Scientist: The target is a Uma2 family endonuclease from Armatimonas, possibly just one domain of it: MAPAGDAHGAYTMDLATELNYYIRLHDLGRGYAAETGFRLSRNPDTVLAPDFAFVAKARLTEQPGPGFVALVPDLVLETRSPGDTSKGMADKLALWMGFGVRLALHLEPRTKRLTVHTPGSPPQVLTAADTLTGGDVLPGFTLPLSRLFA

The starting design is this 94-residue minibinder: MFSEEELERAREKMKKVLEELKKLGFSNETIKRLVREAFGLSEDTEIMVYFISADEEAKFLVVRFRANPRNTLIFILDLDEDKIIDVRVKQQVQ

Co-folded model of the target and the binder:
């Protein structure tokens, strides 16, 4: 696997920082850095590693352990890299939504778009003129995307 | 636990659902009705339906429901190629 590029790393860190700061400030649960493996099912095993993930406090049992996280995250962030295709990213997001993620964020640094995926609503494409909200997953969270895409 | 034979039958049922959806349209209501009929699901069973589109090139339909007390089925359908591209089973352990 090739290392992440400059834009991927910077945009991912910027958005993840905004999310995780809010999560920590309001004691909402646990944020997970990139490369954290989530085992979504067994027999056969499905393990995915998002660029950022959040699990709500009520769903956490104890301290972090040494293995993959055996929970479906409440929120995931997937940042598009230059080598990704639109179909490949859509397929990955379909897996997240199928396993029960409540809020999936698809960040596209090149085009400065953020697509929000929520069960029960069509995908919403946001740009620098829009504000990202956390809905029921991160109650009260807002981020004007001009701050991210400036 | 879902056997290989059960998974293949599930794929066959969903293929028939997809054929009917091409005739009737891809509304949430129609998708849920046809899936409930094909899999013999009770009226109380929640069926999640989610559409994903990428730049007009890729359209995926995600269908998720509890098939029995221990297992949830997840189908990912490629609407441009009219095929099932993935079937996953999630065990009700968590």
């Amino acid at each position: 696997m090739a290392p992440a590029g400059d834009a991927h790393g910077a945009y991912t860190m910027d958005l993840a920082t905004e999310l995780n700061y809010y999560i920590r400030l309001h004691d909402l649960g646990r944020g997970y850095a990139a490369e954290t493996g989530f085992r979504l099912s067994r027999n056969p095993d499905t393990v995915l590693a998002p660029d950022f993930a959040f699990v709500a406090k009520a769903r956490l049992t104890e301290q972090p352990g040494p293995g993959f996280v055996a929970l479906v995250p409440d929120l995931v962030l997937e940042t598009r890299s230059p080598g990704d295709t639109s179909k490949g990213m859509a397929d990955k997001l379909a897996l997240w939504m199928g396993f029960g993620v409540r809020l999936a964020l698809h960040l596209e640094p090149r085009t400065k778009r953020l697509t929000v995926h929520t069960p029960g609503s069509p995908p919403q494409v946001l740009t620098a003129a829009d504000t990202l909200t956390g809905g029921d997953v991160l109650p009260g969270f807002t981020l004007p995307l001009s701050r991210l895409f400036a | 636990m879902f056997s290989e034979e059960e998974l293949e039958r599930a794929r066959e049922k969903m293929k028939k659902v997809l054929e009917e959806l091409k005739k009737l349209g891809f509304s949430n209501e129609t998708i849920k009705r046809l899936v409930r009929e094909a899999f013999g699901l009770s009226e109380d069973t929640e069926i999640m339906v989610y559409f994903i589109s990428a730049d007009e090139e890729a359209k995926f339909l995600v269908v998720r429901f509890r098939a029995n007390p221990r297992n949830t089925l997840i189908f990912i359908l490629d609407l441009d190629e009219d095929k099932i591209i993935d079937v996953r089973v999630k065990q009700q352990v968590q």

Colleague: All structures and binding outcomes here come from prediction, and none from measurement.

Scientist: Does R64H/I76W increase binding, decrease it or leave it unchanged?

Colleague: It greatly decreases predicted binding. In the starting design, binder I76 rests against target A94 and L95, while R64 only grazes target G98, F99 and G100. The variant has no reliable placement on the target. Tryptophan may be too bulky against that helix, though either substitution could be responsible.

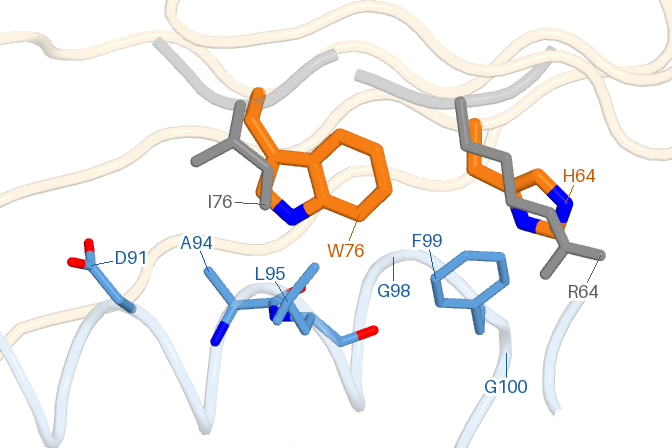
R64H/I76W near target A94, L95 and G98 to G100, with old side chains gray, new ones orange and target residues blue. Dashes in these pictures mark polar contacts in a single prediction; the text counts only contacts that most of the models share.

Scientist: How does binding shift, if at all, with F51Q/R64K?

Colleague: The prediction shifts far downward, and the binder finds no convincing position. Binder F51 only brushes target P123, and lysine keeps the charge at 64, so the contacts explain little. Perhaps the phenylalanine supports the binder's own fold.

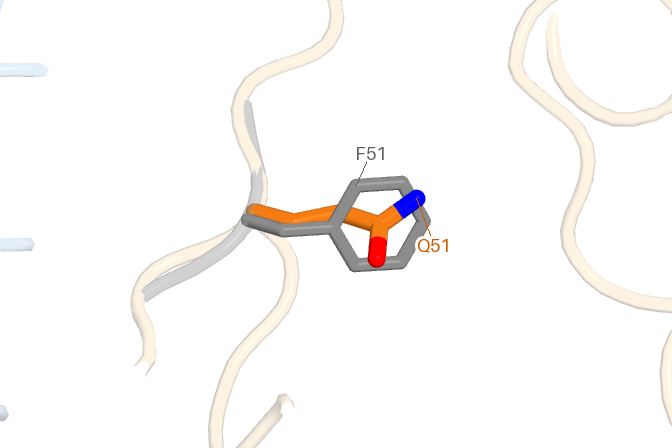
F51Q overlaid on the earlier pose, with no target residue near enough to draw.

Scientist: What does Y50W/I52F do to affinity?

Colleague: It sharply reduces predicted affinity. Binder Y50 lies against target M97, H117, P119 and P123 and hydrogen-bonds to H117, while I52 fits against target A90, L93 and A94. With both enlarged, no dependable complex emerges, which suggests crowding along this first binder strand.

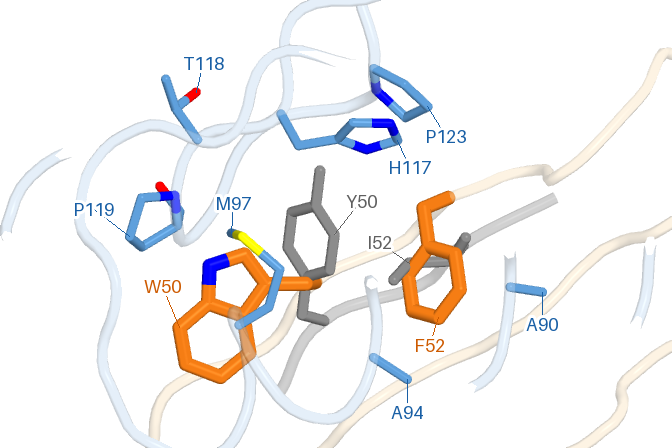
Y50W/I52F beside target A90, A94, M97, H117, P119 and P123.

Scientist: Which direction does binding move with M48N/F60E?

Colleague: Steeply downward in the prediction, leaving the binder's position uncertain. Binder M48 hardly reaches target M97 and G98, but F60 covers target K87, A90 and D91. Glutamate gives up that broad ring and would put a negative charge near D91, so I suspect it more.

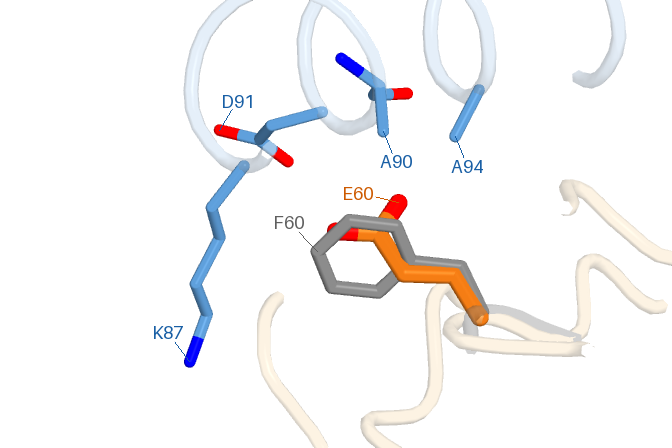
F60E overlaid on the earlier pose, near target K87, A90, D91 and A94.

Scientist: Would T45I/F60N make the binder better?

Colleague: Probably not; its predicted binding looks far worse, with no trustworthy pose. Binder T45 sits in a loop without lasting target contact. Asparagine at 60 is neutral, so charge repulsion cannot explain this result. Losing the ring's coverage of the helix could explain both this and the previous step.

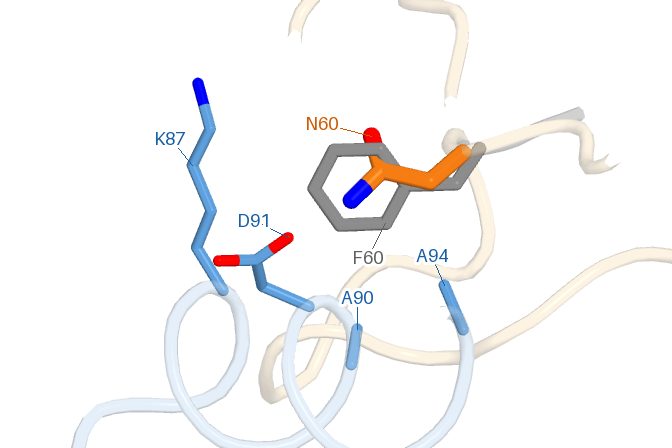
F60N overlaid on the earlier pose, facing target K87, A90, D91 and A94.

Scientist: How would you classify the effect of R64Q/D86I?

Colleague: As a large decrease in predicted binding. Binder D86, on the fourth strand, just skims target L95, and R64 is similarly peripheral. The variant has no clear docking position, and such light contacts don't tell us why.

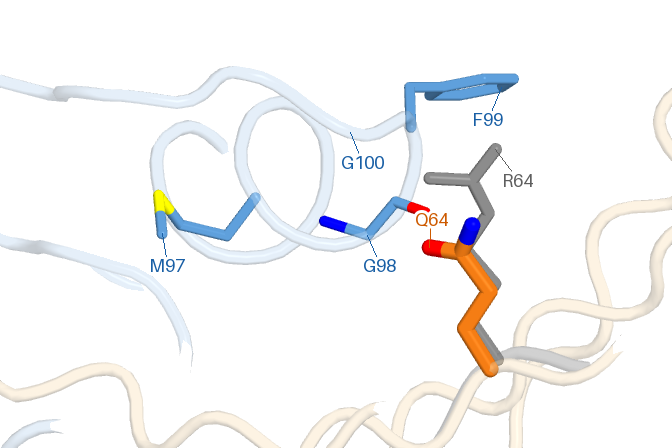
R64Q beside target M97, G98, F99 and G100.

Scientist: Does binding shift with F60V/R64Q?

Colleague: It shifts well downward, and the prediction cannot place the binder reliably. Valine keeps binder position 60 hydrophobic but is probably too short to span target K87, A90 and D91 as phenylalanine does. The accompanying R64Q keeps that an inference.

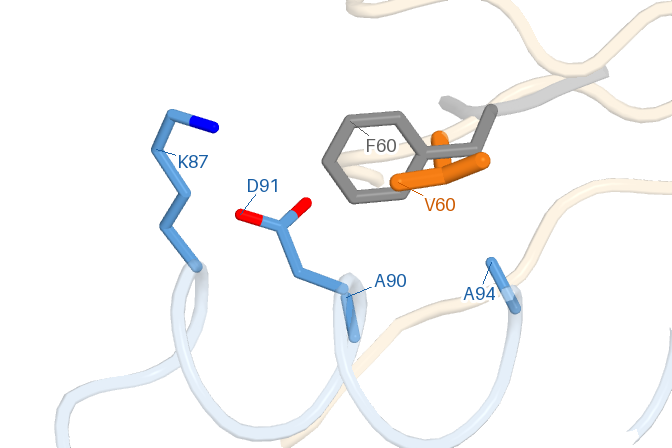
F60V facing target K87, A90, D91 and A94.

Scientist: What happens to affinity with E57Y/V62Y?

Colleague: Predicted affinity falls a long way, and no settled pose remains. Binder E57 is a loop residue with no consistent target contact, whereas V62 sits against target A94. A tyrosine in that close fit might push the binder's sheet away from the helix.

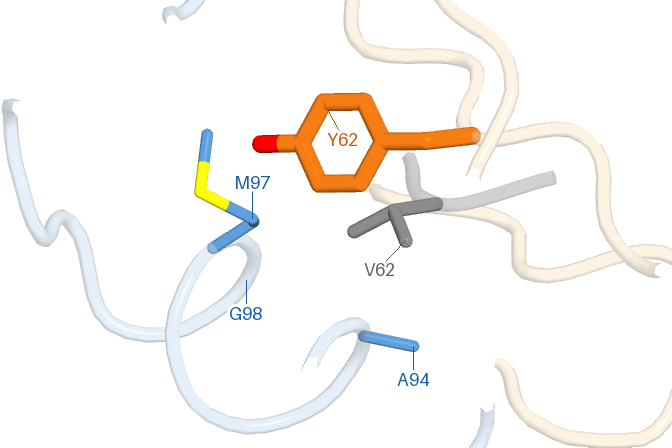
V62Y near target A94, M97 and G98.

Scientist: Which way does F51L/E81G move binding?

Colleague: Strongly downward, by prediction, with the complex poorly defined. Binder E81 forms a salt bridge with target K87, which glycine cannot make, and glycine may also loosen the loop. Leucine replaces a ring that scarcely meets target P123, but it could still affect the binder's fold.

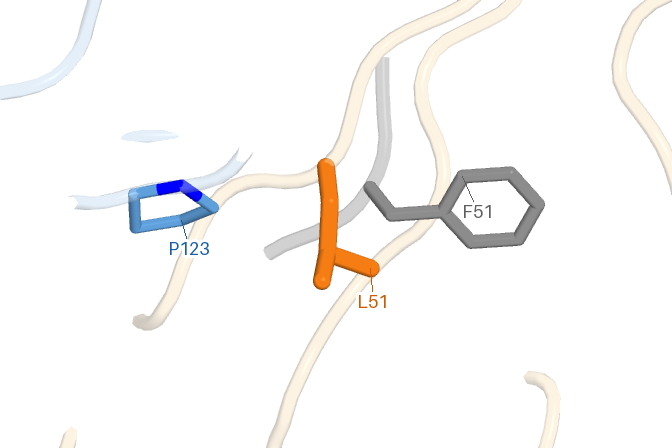
F51L overlaid on the earlier pose, near target P123.

Scientist: Would F60N/R88K be an improvement?

Colleague: Probably not; it is predicted to bind far worse. This variant does have a defined pose. Binder N60 hydrogen-bonds to target D91 and the backbone of A90, and still touches A90, but loses the ring's packing on K87 and D91. Binder K88 keeps arginine's contact with target L95 and F99 but drops its hydrogen bond to T46. The new polar bonds apparently don't repay those losses.

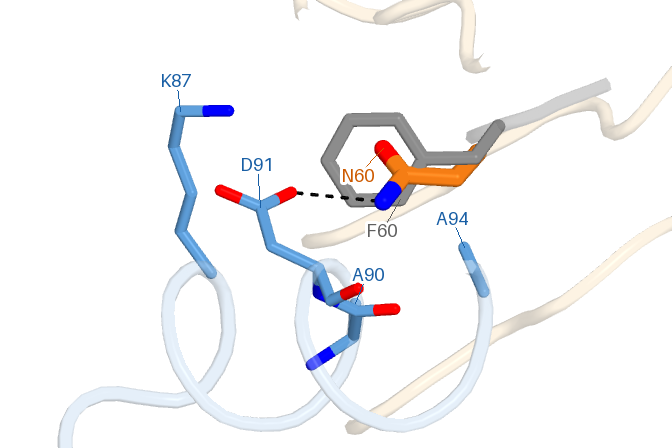
F60N beside target K87, A90, D91 and A94.

Scientist: Is binding increased, decreased or unchanged by I52L/A54S?

Colleague: Greatly decreased in the prediction, with no credible pose. Binder I52 meets target A90, L93 and A94, and A54 touches target S86. Leucine branches differently and favors strands less than isoleucine, while serine adds a hydroxyl that needs a partner. Either could disturb a close fit.

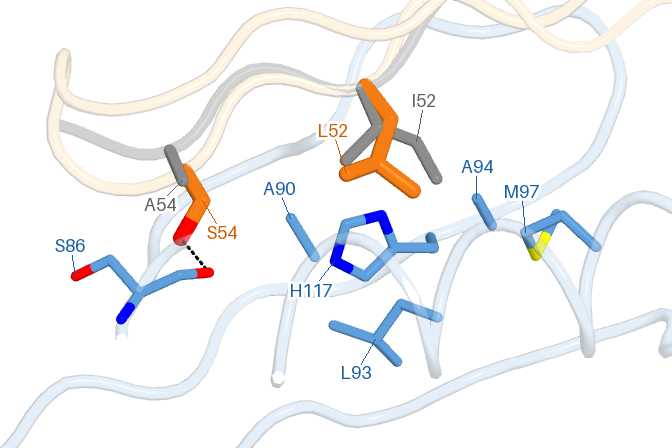
I52L/A54S near target S86, A90, L93 and A94.

Scientist: How does R64Q/Q91S shift binding?

Colleague: Far downward, as modelled, and the binder's placement becomes unreliable. Binder Q91 has no stable target contact, so suspicion falls on R64. Every pair replacing that arginine so far fares badly. It may matter more than its light touch on target G98 to G100 suggests, although no step changes it alone.

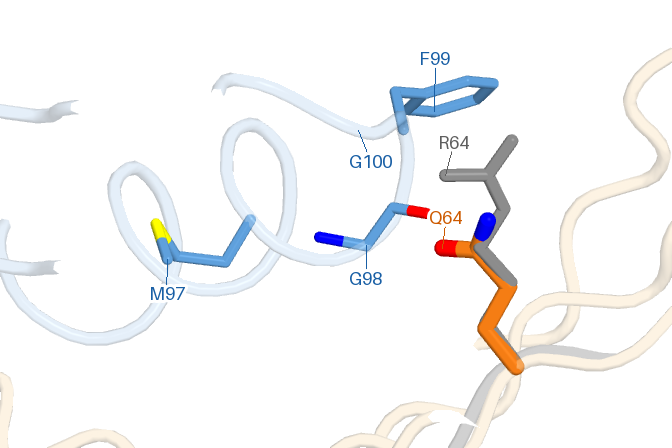
R64Q overlaid on the earlier pose, near target M97 to G100.

Scientist: What does I52V/V62S do to affinity?

Colleague: It reduces predicted affinity a great deal, though a pose survives. Binder V52 still meets target A90, L93 and A94. S62 swaps valine's packing on A94 for a hydrogen bond to its backbone, and binder M48 gains contact with target G98. Both new side chains are smaller, so thinner hydrophobic packing is a plausible cause.

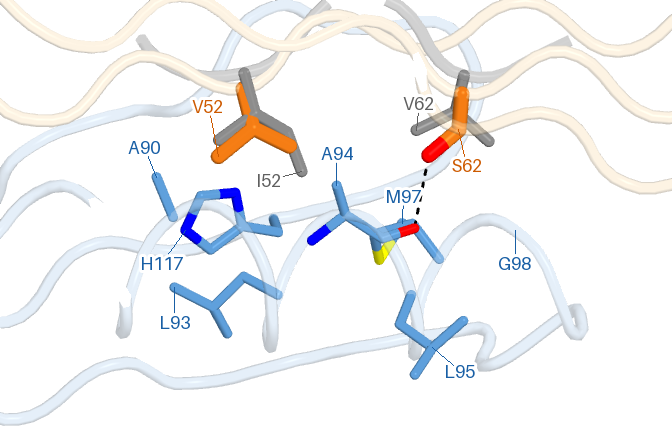
I52V/V62S along target A90, L93, A94, M97 and G98.

Scientist: Where does binding go with D55N/R64E?

Colleague: Sharply downward in the prediction, with no secure pose. Binder D55 hydrogen-bonds to target S86 but lies near the like-charged target E108. Asparagine should ease that repulsion, yet any benefit is hidden in a pair that also reverses the charge at binder position 64.

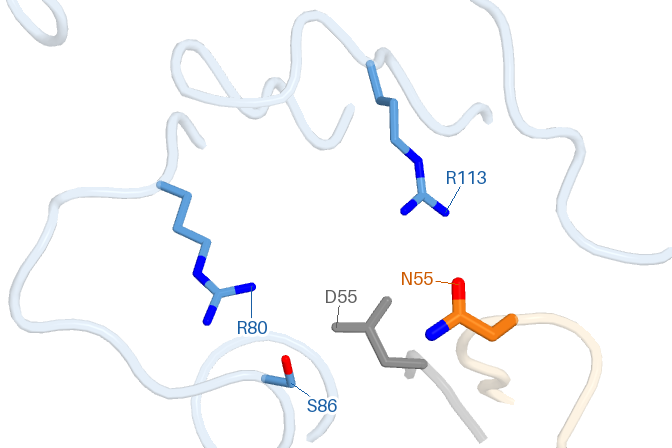
D55N overlaid on the earlier pose, near target R80, S86 and R113.

Scientist: Would Y50N/R66P make the binder better?

Colleague: Probably, yes; predicted binding is far better, and this becomes the running best. Binder N50 gives up tyrosine's contacts with target M97, H117 and P123, keeps P119, and hydrogen-bonds to the backbone of target T118 and G120. Binder I52 now also reaches target M97 and H117, and A54 moves from target S86 to M89. The smaller residue may let the strand settle closer. Binder position 66 has no steady target contact before or after, but proline could contribute by stiffening the backbone, so the credit stays with the pair.

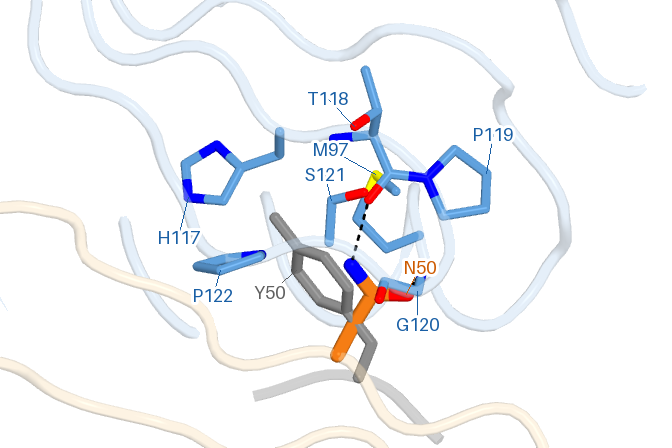
Y50N beside target M97, H117, T118, P119 and G120.

Scientist: On that new running best, how would you classify A58W/I76K?

Colleague: As a large predicted decrease in binding, without a dependable pose. Binder A58 sits against target S86 and K87, where tryptophan may not fit. Lysine at 76 would bring a charge onto the hydrophobic target A94 and L95, which is usually costly.

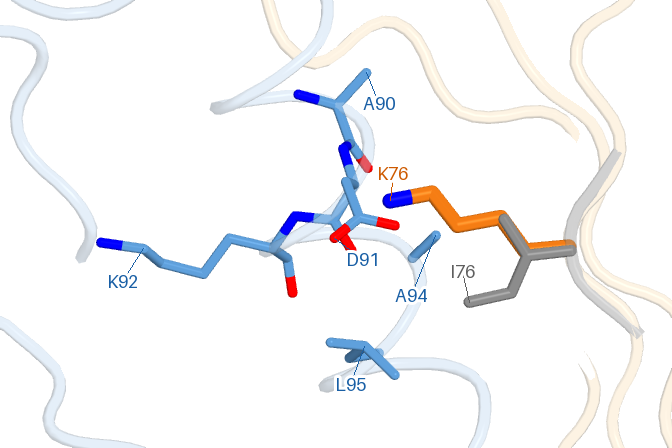
I76K overlaid on the earlier pose, near target D91, A94 and L95.

Scientist: Does M1Q/A54S shift binding?

Colleague: The prediction shifts far below the running best, and the pose becomes uncertain. There, binder M1 touches target N43, while A54 nestles against target M89 and A90 and makes a backbone hydrogen bond to H106. Both pairs containing A54S fare badly, hinting that this spot suits a small nonpolar side chain.

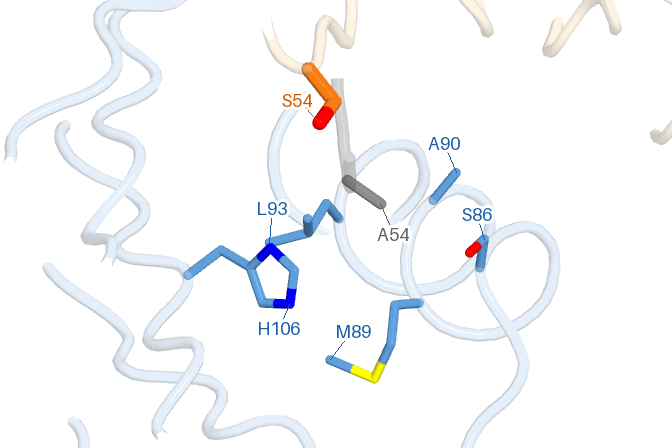
A54S overlaid on the earlier pose, near target M89, A90 and H106.

Scientist: What does F65Y/K90H do to affinity?

Colleague: It raises predicted affinity, making this the running best. Binder H90, like the lysine before it, lies against target F99 and hydrogen-bonds to its backbone. Binder position 65 has no steady target contact with either ring. Elsewhere, binder R64 now rests on target G98, and binder D80 gains a salt bridge with target K87. Those additions may help, but the contacts don't reveal which substitution brings them about.

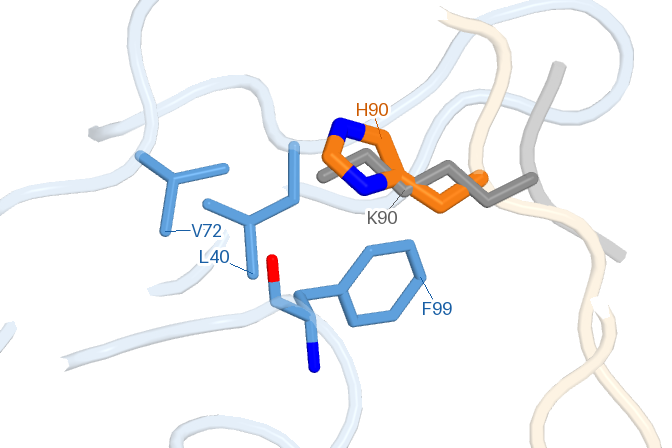
K90H near target L40, V72 and F99.

Scientist: Which design comes out best overall?

Colleague: The one carrying Y50N/R66P and F65Y/K90H. Its interface is confidently modelled, and it is predicted to bind far better than the start: MFSEEELERAREKMKKVLEELKKLGFSNETIKRLVREAFGLSEDTEIMVNFISADEEAKFLVVRYPANPRNTLIFILDLDEDKIIDVRVHQQVQ

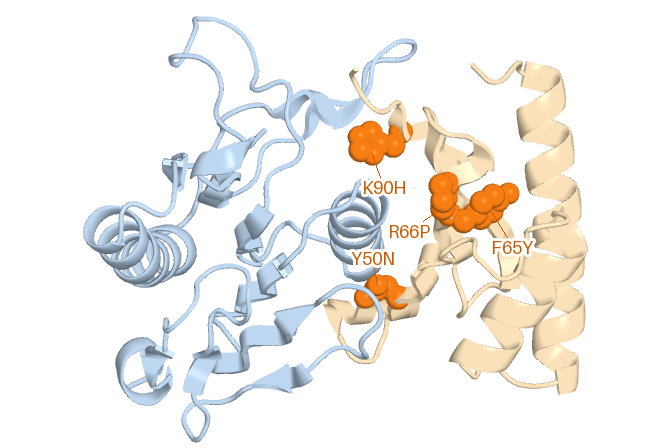
The final complex, with the target pale blue, the binder pale orange and side chains that differ from the start as orange spheres.

Scientist: What does this target want from a binder?

Colleague: The predictions favor a sheet with closely fitting hydrophobic side chains across the target helix from S86 to F99. That means a small alanine at binder position 54, an aromatic ring at 60, and branched residues at 52, 62, 74 and 76.

Along the first strand, they favor a short polar residue, N50, bonding to the target backbone at T118, G120 and S121, with binder S53 and A54 making backbone bonds to target H117 and H106. Around the edges, binder D78, D80 and E81 pair with target K87, D55 with target R80, and E56 with target R113. Near the helix's far end, binder R64 meets target G98, while R88 and H90 lie against target F99.

They disfavor adding bulk or polarity to the hydrophobic face, shrinking I52, F60 or V62, and replacing R64. Because substitutions come in pairs, each single-position preference remains an inference.